Side-chain swaps in a minibinder against a Lactobacillus RidA family protein

The target was a RidA family protein from Lactobacillus.

Target sequence: MTPFENVRIVGNLCYVSGQVPVKSNGEIDKTKDFYQLAMESLTVIKNIAEKQNKTVDDIVKTTLYMTDITQLKEANKAYLEIFKDRKPARSALGVSGLAGGVNLEIDAVIALD

Starting binder sequence: SEPIETMRRLQRRADEFEPEIGEFLRRLVREHGPEEAAARAFEGADRYREEFGDDLSEEDFLFVLRIIVNRVIREEN

Structure prediction before any mutation:
Amino acid sequence: MTPFENVRIVGNLCYVSGQVPVKSNGEIDKTKDFYQLAMESLTVIKNIAEKQNKTVDDIVKTTLYMTDITQLKEANKAYLEIFKDRKPARSALGVSGLAGGVNLEIDAVIALD
Amino acid sequence: SEPIETMRRLQRRADEFEPEIGEFLRRLVREHGPEEAAARAFEGADRYREEFGDDLSEEDFLFVLRIIVNRVIREEN
Repeated sequence: MTPFENVRIVGNLCYVSGQVPVKSNGEIDKTKDFYQLAMESLTVIKNIAEKQNKTVDDIVKTTLYMTDITQLKEANKAYLEIFKDRKPARSALGVSGLAGGVNLEIDAVIALD
Repeated sequence: SEPIETMRRLQRRADEFEPEIGEFLRRLVREHGPEEAAARAFEGADRYREEFGDDLSEEDFLFVLRIIVNRVIREEN
């Protein structure tokens, strides 16, 4: 049994659990291509926003976890590509490891108002 | 609102399906690793939808399956 929910909605805020990078075919991406990894996780979060009739402009916060923080410039390219108008508040952290053995994970908060 | 209720409903469906789909996915992770397990889960989506969620559109079922995969992958190292 999984001890957490994928999203938790409180008032007008949707708290999104960390999303691991997935390729278009459903495969988990365990590479160290941090631009690709960030694009993949951000795309999942974008789809979660869209399921609630929102857009990336409504993603008000993310936390970016990376197993190699020296690659932050690559993740930043993905952020700039996804968040063209409004940008989320963000923390970016280097970590020793992530669940599932992935190299990147992103959680988020989506405003539903 | 309707979008909030839609998201809550789909998450509840993921909770409903997880005992069966999640257990199978956990076995695949043990046998083949998380990358292949996730890919195989999505390859079998039509069969899972017919068996568990034939009242859901294909798009909604794939959304639910993504929820389950993300949960299972993130519950272990």

All structures and changes in binding described here were computed, not measured.

The first step combined Arg66Tyr and Arg74Thr in the binder's third helix. Arg66 had rested on target Val22. Arg74 had packed against target Phe4 and Val20, hydrogen-bonded to Ser17 and the Gly18 backbone, and formed a salt bridge with Glu105. The pair was expected to hurt, and the starting design remained the parent. Tyr66 still met Val22, but Thr74 only grazed the target, and binder Asn70 lost its hydrogen bond to target Gln19. Threonine probably lacked the reach and charge to replace arginine.

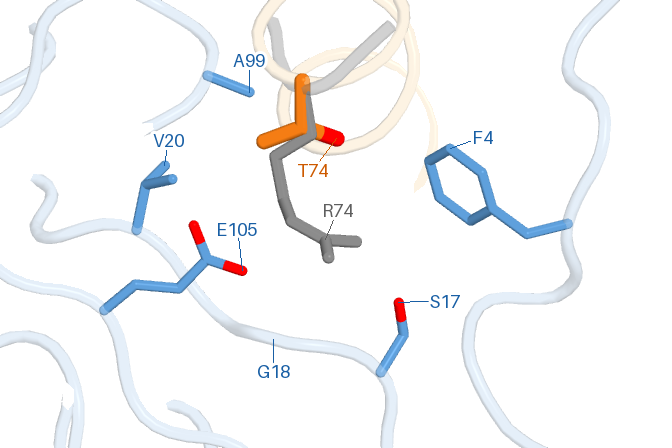
Arg74Thr near target Phe4, Ser17, Gly18 and Glu105, with the old side chain gray, the new one orange and target residues blue. Each close-up shows one of several predicted models, with close polar atoms joined by dashes; some don't hold up in repeat predictions, and the text doesn't count them.

Phe63Asn and Asn70Gln came next. Phe63 had lain against target Ile48 and Lys51, while Asn70 had hydrogen-bonded to target Asn6, Gln19 and the backbone of Gly18 and Val20. By the model, this variant was far less likely to bind, and it was dropped. No reliable complex emerged. Losing the aromatic surface or lengthening a closely fitted amide could each have been responsible.

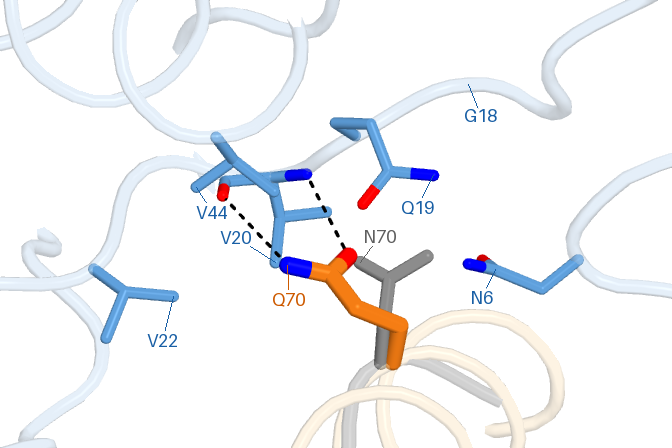
Asn70Gln with target Asn6, Gly18, Gln19 and Val20.

The third step joined Arg8Met, Arg74Tyr and Glu75Leu. Arg8, in the first helix, had touched target Ile9, Arg74 had held its network around target Glu105, and Glu75 had hydrogen-bonded to target Thr2. The set was computed to be strongly unfavorable and was discarded. The binder could not be placed with confidence. Tyrosine's inability to form the salt bridge was one plausible cause.

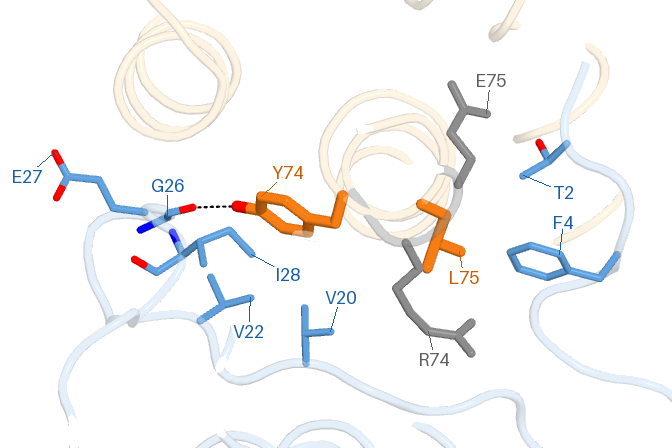
Arg74Tyr and Glu75Leu near target Thr2, Phe4 and Val20.

Ala39Lys, in the second helix, was paired with Glu76Gln, in the terminal loop. Ala39 had packed on target Glu27, and Glu76 had made a main-chain hydrogen bond with target Gly100. These swaps were predicted to stabilize the complex, and the variant became the parent. Gln76 kept that bond, while Lys39 only brushed target Gly26 and Glu27. The contacts did not explain the gain, although a less negative binder may have suited the acidic Glu27.

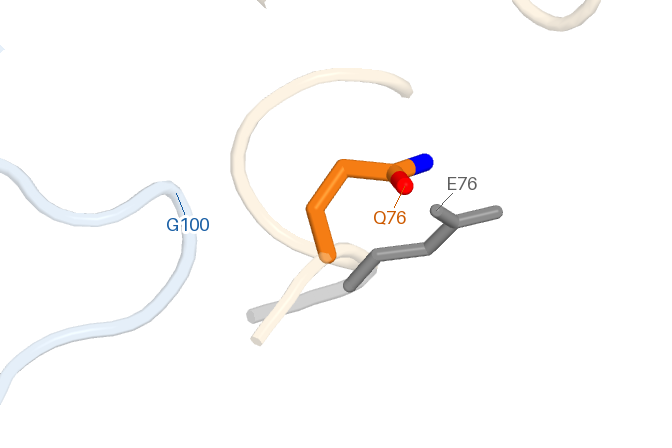
Glu76Gln beside target Gly100.

Arg71Leu and Arg74Lys were then tried together. Arg71 had lain on target Thr2 and Phe4, and Arg74 had linked target Ser17, Gly18 and Glu105. The pair was expected to hurt badly and was not kept. The model found no dependable arrangement. Lysine preserved the charge at 74 but not arginine's flat, branched hydrogen-bonding group, which may have mattered, as may the charge lost at 71.

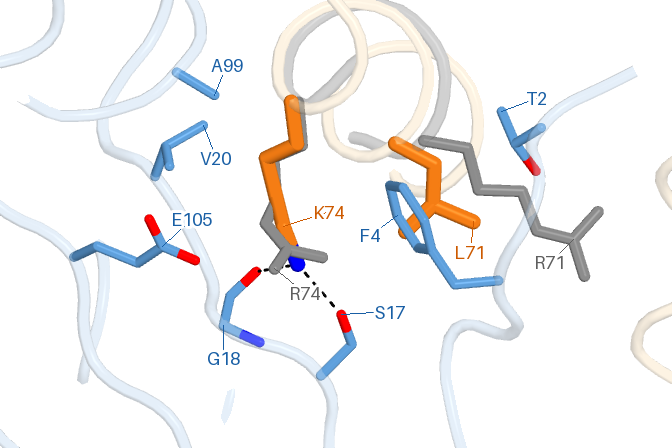
Arg74Lys and Arg71Leu among target Thr2, Phe4, Ser17 and Glu105.

The sixth step combined Ile4Leu with Arg74Thr. Ile4 had packed on target Ile9 and Leu112, well away from Arg74 and its salt bridge to target Glu105. The result was computed to be unfavorable, leaving the parent in place. Leu4 kept the same partners, whereas Thr74 again made only glancing contact. Hydrogen bonds gained elsewhere with target Thr2 apparently did not make up for the missing arginine.

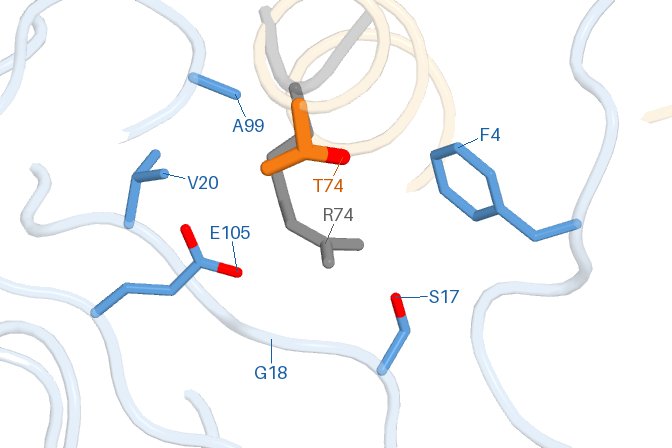
Arg74Thr with target Ser17, Gly18, Val20 and Glu105.

Lys39Phe and Glu75Asp followed. Lys39 had skimmed target Gly26 and Glu27, and Glu75 had by then only light contact with target Thr2 and Phe4. This combination was predicted to destabilize the complex and was set aside. Phe39 packed on target Asn25 and Glu27, and Asp75 on Thr2. The added packing did not account for the decline, but an aromatic ring may have suited that polar loop less well than lysine.

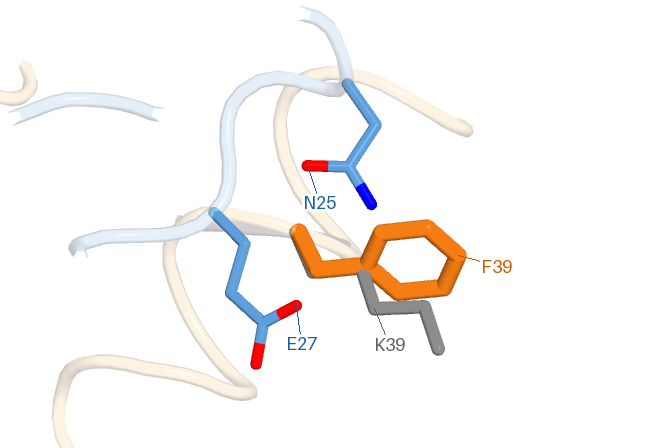
Lys39Phe beside target Asn25 and Glu27.

The next swaps were Glu35Ser and Arg71Lys. Glu35 had touched target Ile28 and Lys30 while sitting close to the like-charged Glu27, and Arg71 had rested on target Thr2 and Phe4. By the model, the variant was more likely to bind, and it became the parent. Ser35 hydrogen-bonded to Glu27 and the Ile28 backbone, and Lys71 added target Asn6 to its partners. Trading repulsion for hydrogen bonds was a likely benefit, though neither swap was tested alone.

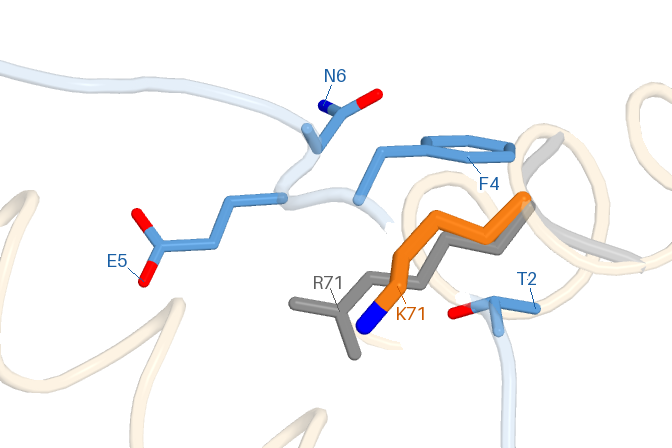
Arg71Lys with target Thr2, Phe4, Glu5 and Asn6.

Ile73Arg was combined with Arg74Tyr. Ile73 had packed against target Ile28, and Arg74 had reached target Ser17 and Glu105. The swaps were computed to be highly unfavorable, so the parent stood. No trustworthy structure resulted. An arginine one position earlier presumably could not take over the polar network, and it also put a charge against a hydrophobic partner.

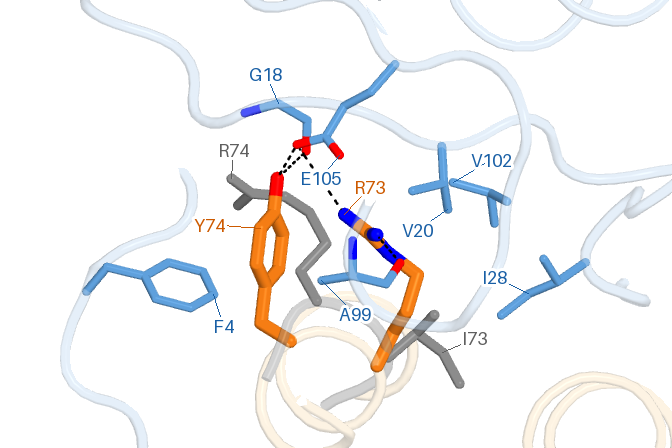
Arg74Tyr and Ile73Arg near target Val20, Ile28 and Glu105.

The tenth step made Asp60Glu and Ile67Lys. Asp60 had formed a salt bridge with target Lys51, and Ile67 had packed on target Asn6. A severe destabilization was predicted, and both were dropped. The binder's placement was uncertain. Since glutamate retained the charge at 60, a long, charged lysine in place of compact isoleucine seemed the likelier cause.

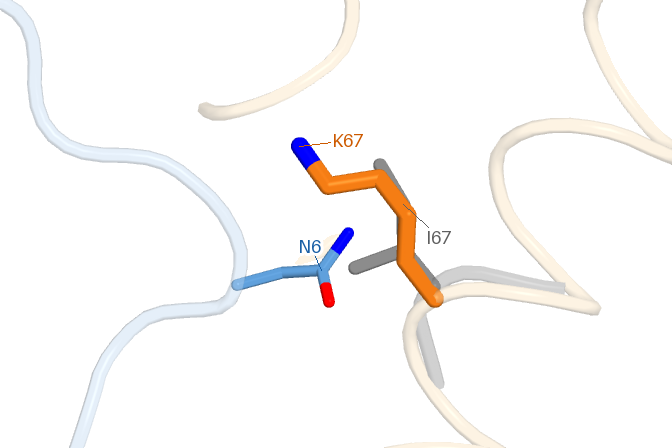
Ile67Lys beside target Asn6.

Ile67Val was then tried with Glu75Asp, shortening residues that had touched target Asn6 and Thr2, respectively. The pair was expected to make little difference, and the parent was retained. Both contacts survived, although binder Asn70 lost its hydrogen bond to Asn6. Slightly smaller side chains of the same character appeared to be tolerated.

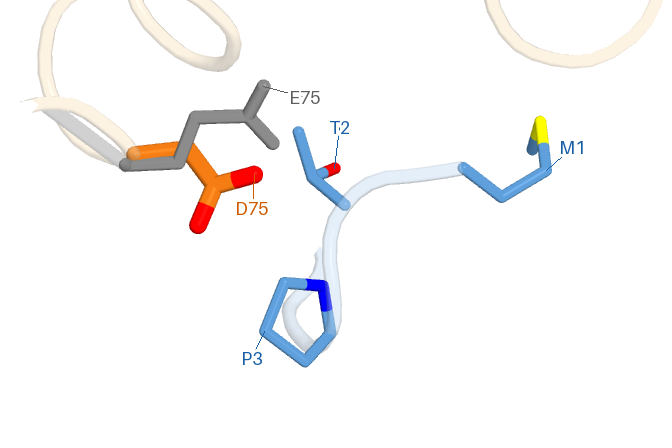
Glu75Asp near target Met1, Thr2 and Pro3.

Asp60Ser and Phe63Leu came next. Asp60 had paired with target Lys51, and Phe63 had covered both that lysine and target Ile48. By the model, this variant was much less likely to bind, and it was abandoned. Ser60 hydrogen-bonded to Lys51, Leu63 no longer reached Ile48, and binder Glu59 lost its own salt bridge to Lys51. This target helix seemed to call for acidic partners and a broad hydrophobic side chain, though their shares could not be separated.

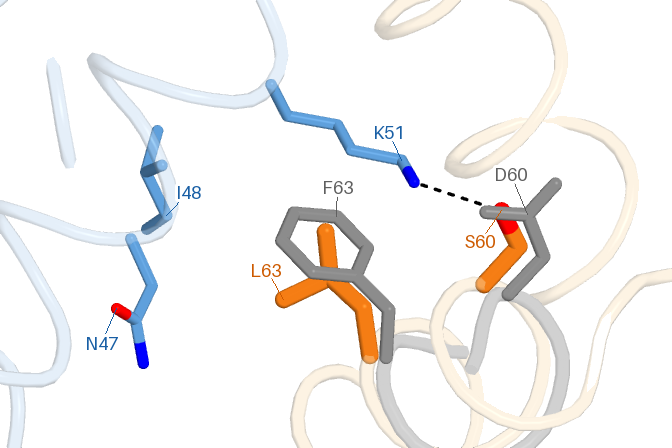
Phe63Leu and Asp60Ser against target Asn47, Ile48 and Lys51.

The following step combined Pro34Val and Glu75Met. Pro34 had made only faint contact with target Ile28, Lys30 and Gly100, and Glu75 had packed on target Thr2. The swaps were expected to help and were carried into a new parent. Val34 settled against Lys30, and Met75 spread over target Thr2, Pro3 and Phe4. Fuller nonpolar packing at either site may have outweighed the loss of a hydrogen bond from binder Glu18 to the Thr2 backbone.

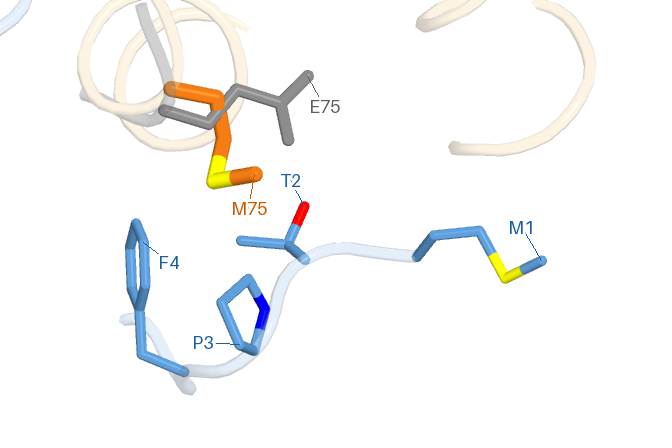
Glu75Met with target Met1, Thr2, Pro3 and Phe4.

Lys39Ile and Lys71Leu were introduced together. Lys39 had lain against target Glu27, and Lys71 against target Thr2 and Phe4. They were predicted to destabilize the complex greatly and were not adopted. No convincing binding mode was found. Both removed positive charge near target acids, Glu27 and Glu5, which may explain the result.

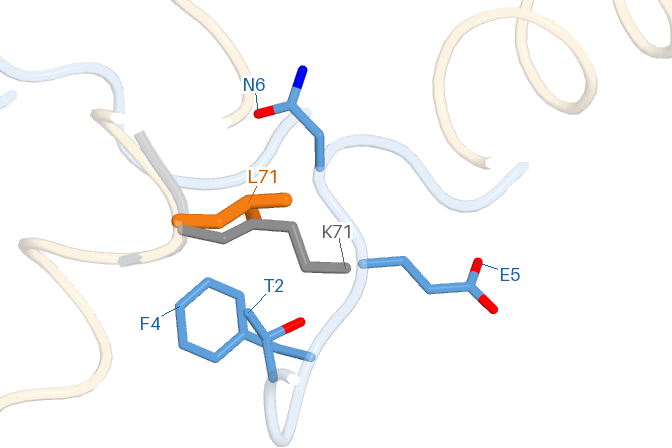
Lys71Leu near target Thr2, Phe4, Glu5 and Asn6.

Another step paired Gln11Glu with Arg74Asp. Gln11 had hydrogen-bonded to the backbone of target Asn6 and Val7, and Arg74 had bridged to target Glu105. The pair was computed to be very unfavorable and was discarded. The complex could not be modelled confidently. Glutamate could not donate hydrogen bonds as glutamine did, and aspartate would probably have been repelled by Glu105.

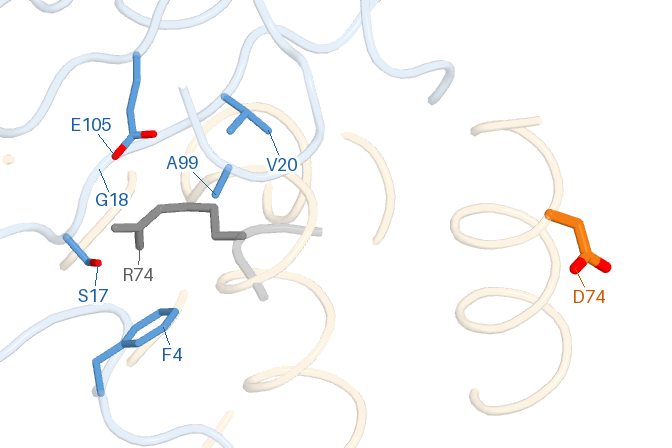
Arg74Asp, overlaid on the parent's pose, with target Ser17, Gly18 and Glu105.

Asp60Pro and Arg74Asn replaced the salt-bridge partners of target Lys51 and Glu105, respectively. They were expected to hurt greatly, and the parent was unchanged. Again the binder found no well-defined position. Neither new residue carried a charge, asparagine was probably too short, and proline may also have disturbed the third helix.

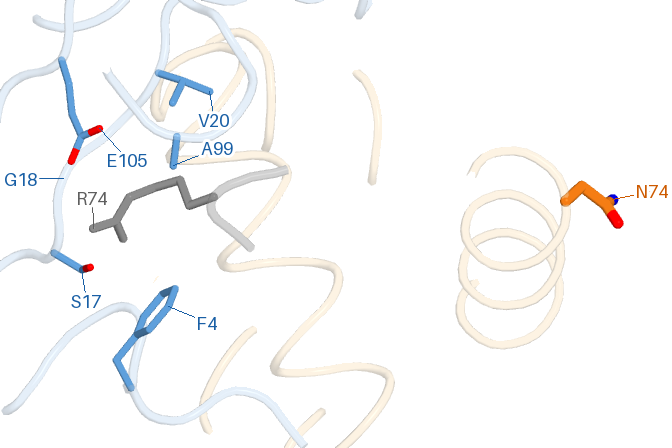
Arg74Asn, overlaid on the parent's pose, with target Phe4, Ser17 and Glu105.

The seventeenth step combined Asp15Arg, Ala37Gly and Ala38Ser. Asp15 and Ala37 had made no lasting contact with the target, while Ala38 had packed on target Ile28. The set was computed to be favorable and was kept. Arg15 formed a salt bridge with target Glu5, as binder Lys71 now did too. Ser38 stayed against Ile28 and hydrogen-bonded to the target Gly26 backbone, while Gly37 remained out of contact. The new polar pairings plausibly supplied the gain, but no swap was isolated.

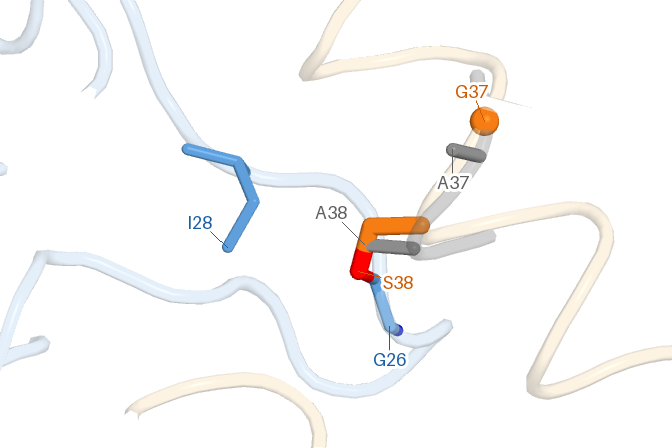
Ala38Ser and Ala37Gly with target Gly26 and Ile28.

This variant was the best overall, with a confidently modelled interface, and was predicted to be far more likely to bind than the starting design. It carried Asp15Arg, Pro34Val, Glu35Ser, Ala37Gly, Ala38Ser, Ala39Lys, Arg71Lys, Glu75Met and Glu76Gln.

Final binder sequence: SEPIETMRRLQRRAREFEPEIGEFLRRLVREHGVSEGSKRAFEGADRYREEFGDDLSEEDFLFVLRIIVNKVIRMQN

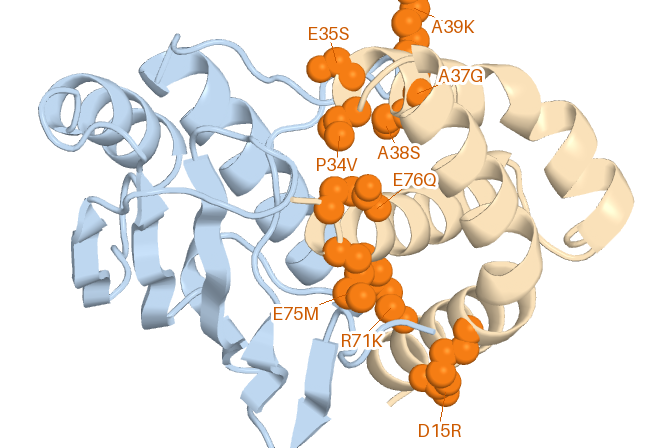
The final complex, with the target pale blue, the binder pale orange and side chains that differ from the start as orange spheres.

Taken together, the predictions favored preserving the core contacts of the binder's third helix. Arg74 stood out, joining target Ser17, Gly18 and Glu105, and every variant lacking it fared worse, although each carried other swaps as well. The better designs also kept Asn70 against target residues 18 to 20, Phe63 on target Ile48, and the acids Glu59 and Asp60 beside target Lys51. They retained compact hydrophobic residues at 67 and 73 and, in the first helix, nonpolar packing on target Ile9 and the backbone hydrogen bonds of Gln11.

Around that core, the predictions favored positive side chains at binder positions 15 and 71 for target Glu5, lysine at 39 near target Glu27, and small hydroxyl groups at 35 and 38 for the backbone of that loop. Nonpolar residues at 34 and 75 were favored as a pair. Within the limits of combined swaps, the model argued against an acid facing Glu27, bulky hydrophobic residues at 39 or 71, lysine at 67, a smaller side chain at 63, and any of the tested substitutes for Arg74, even lysine.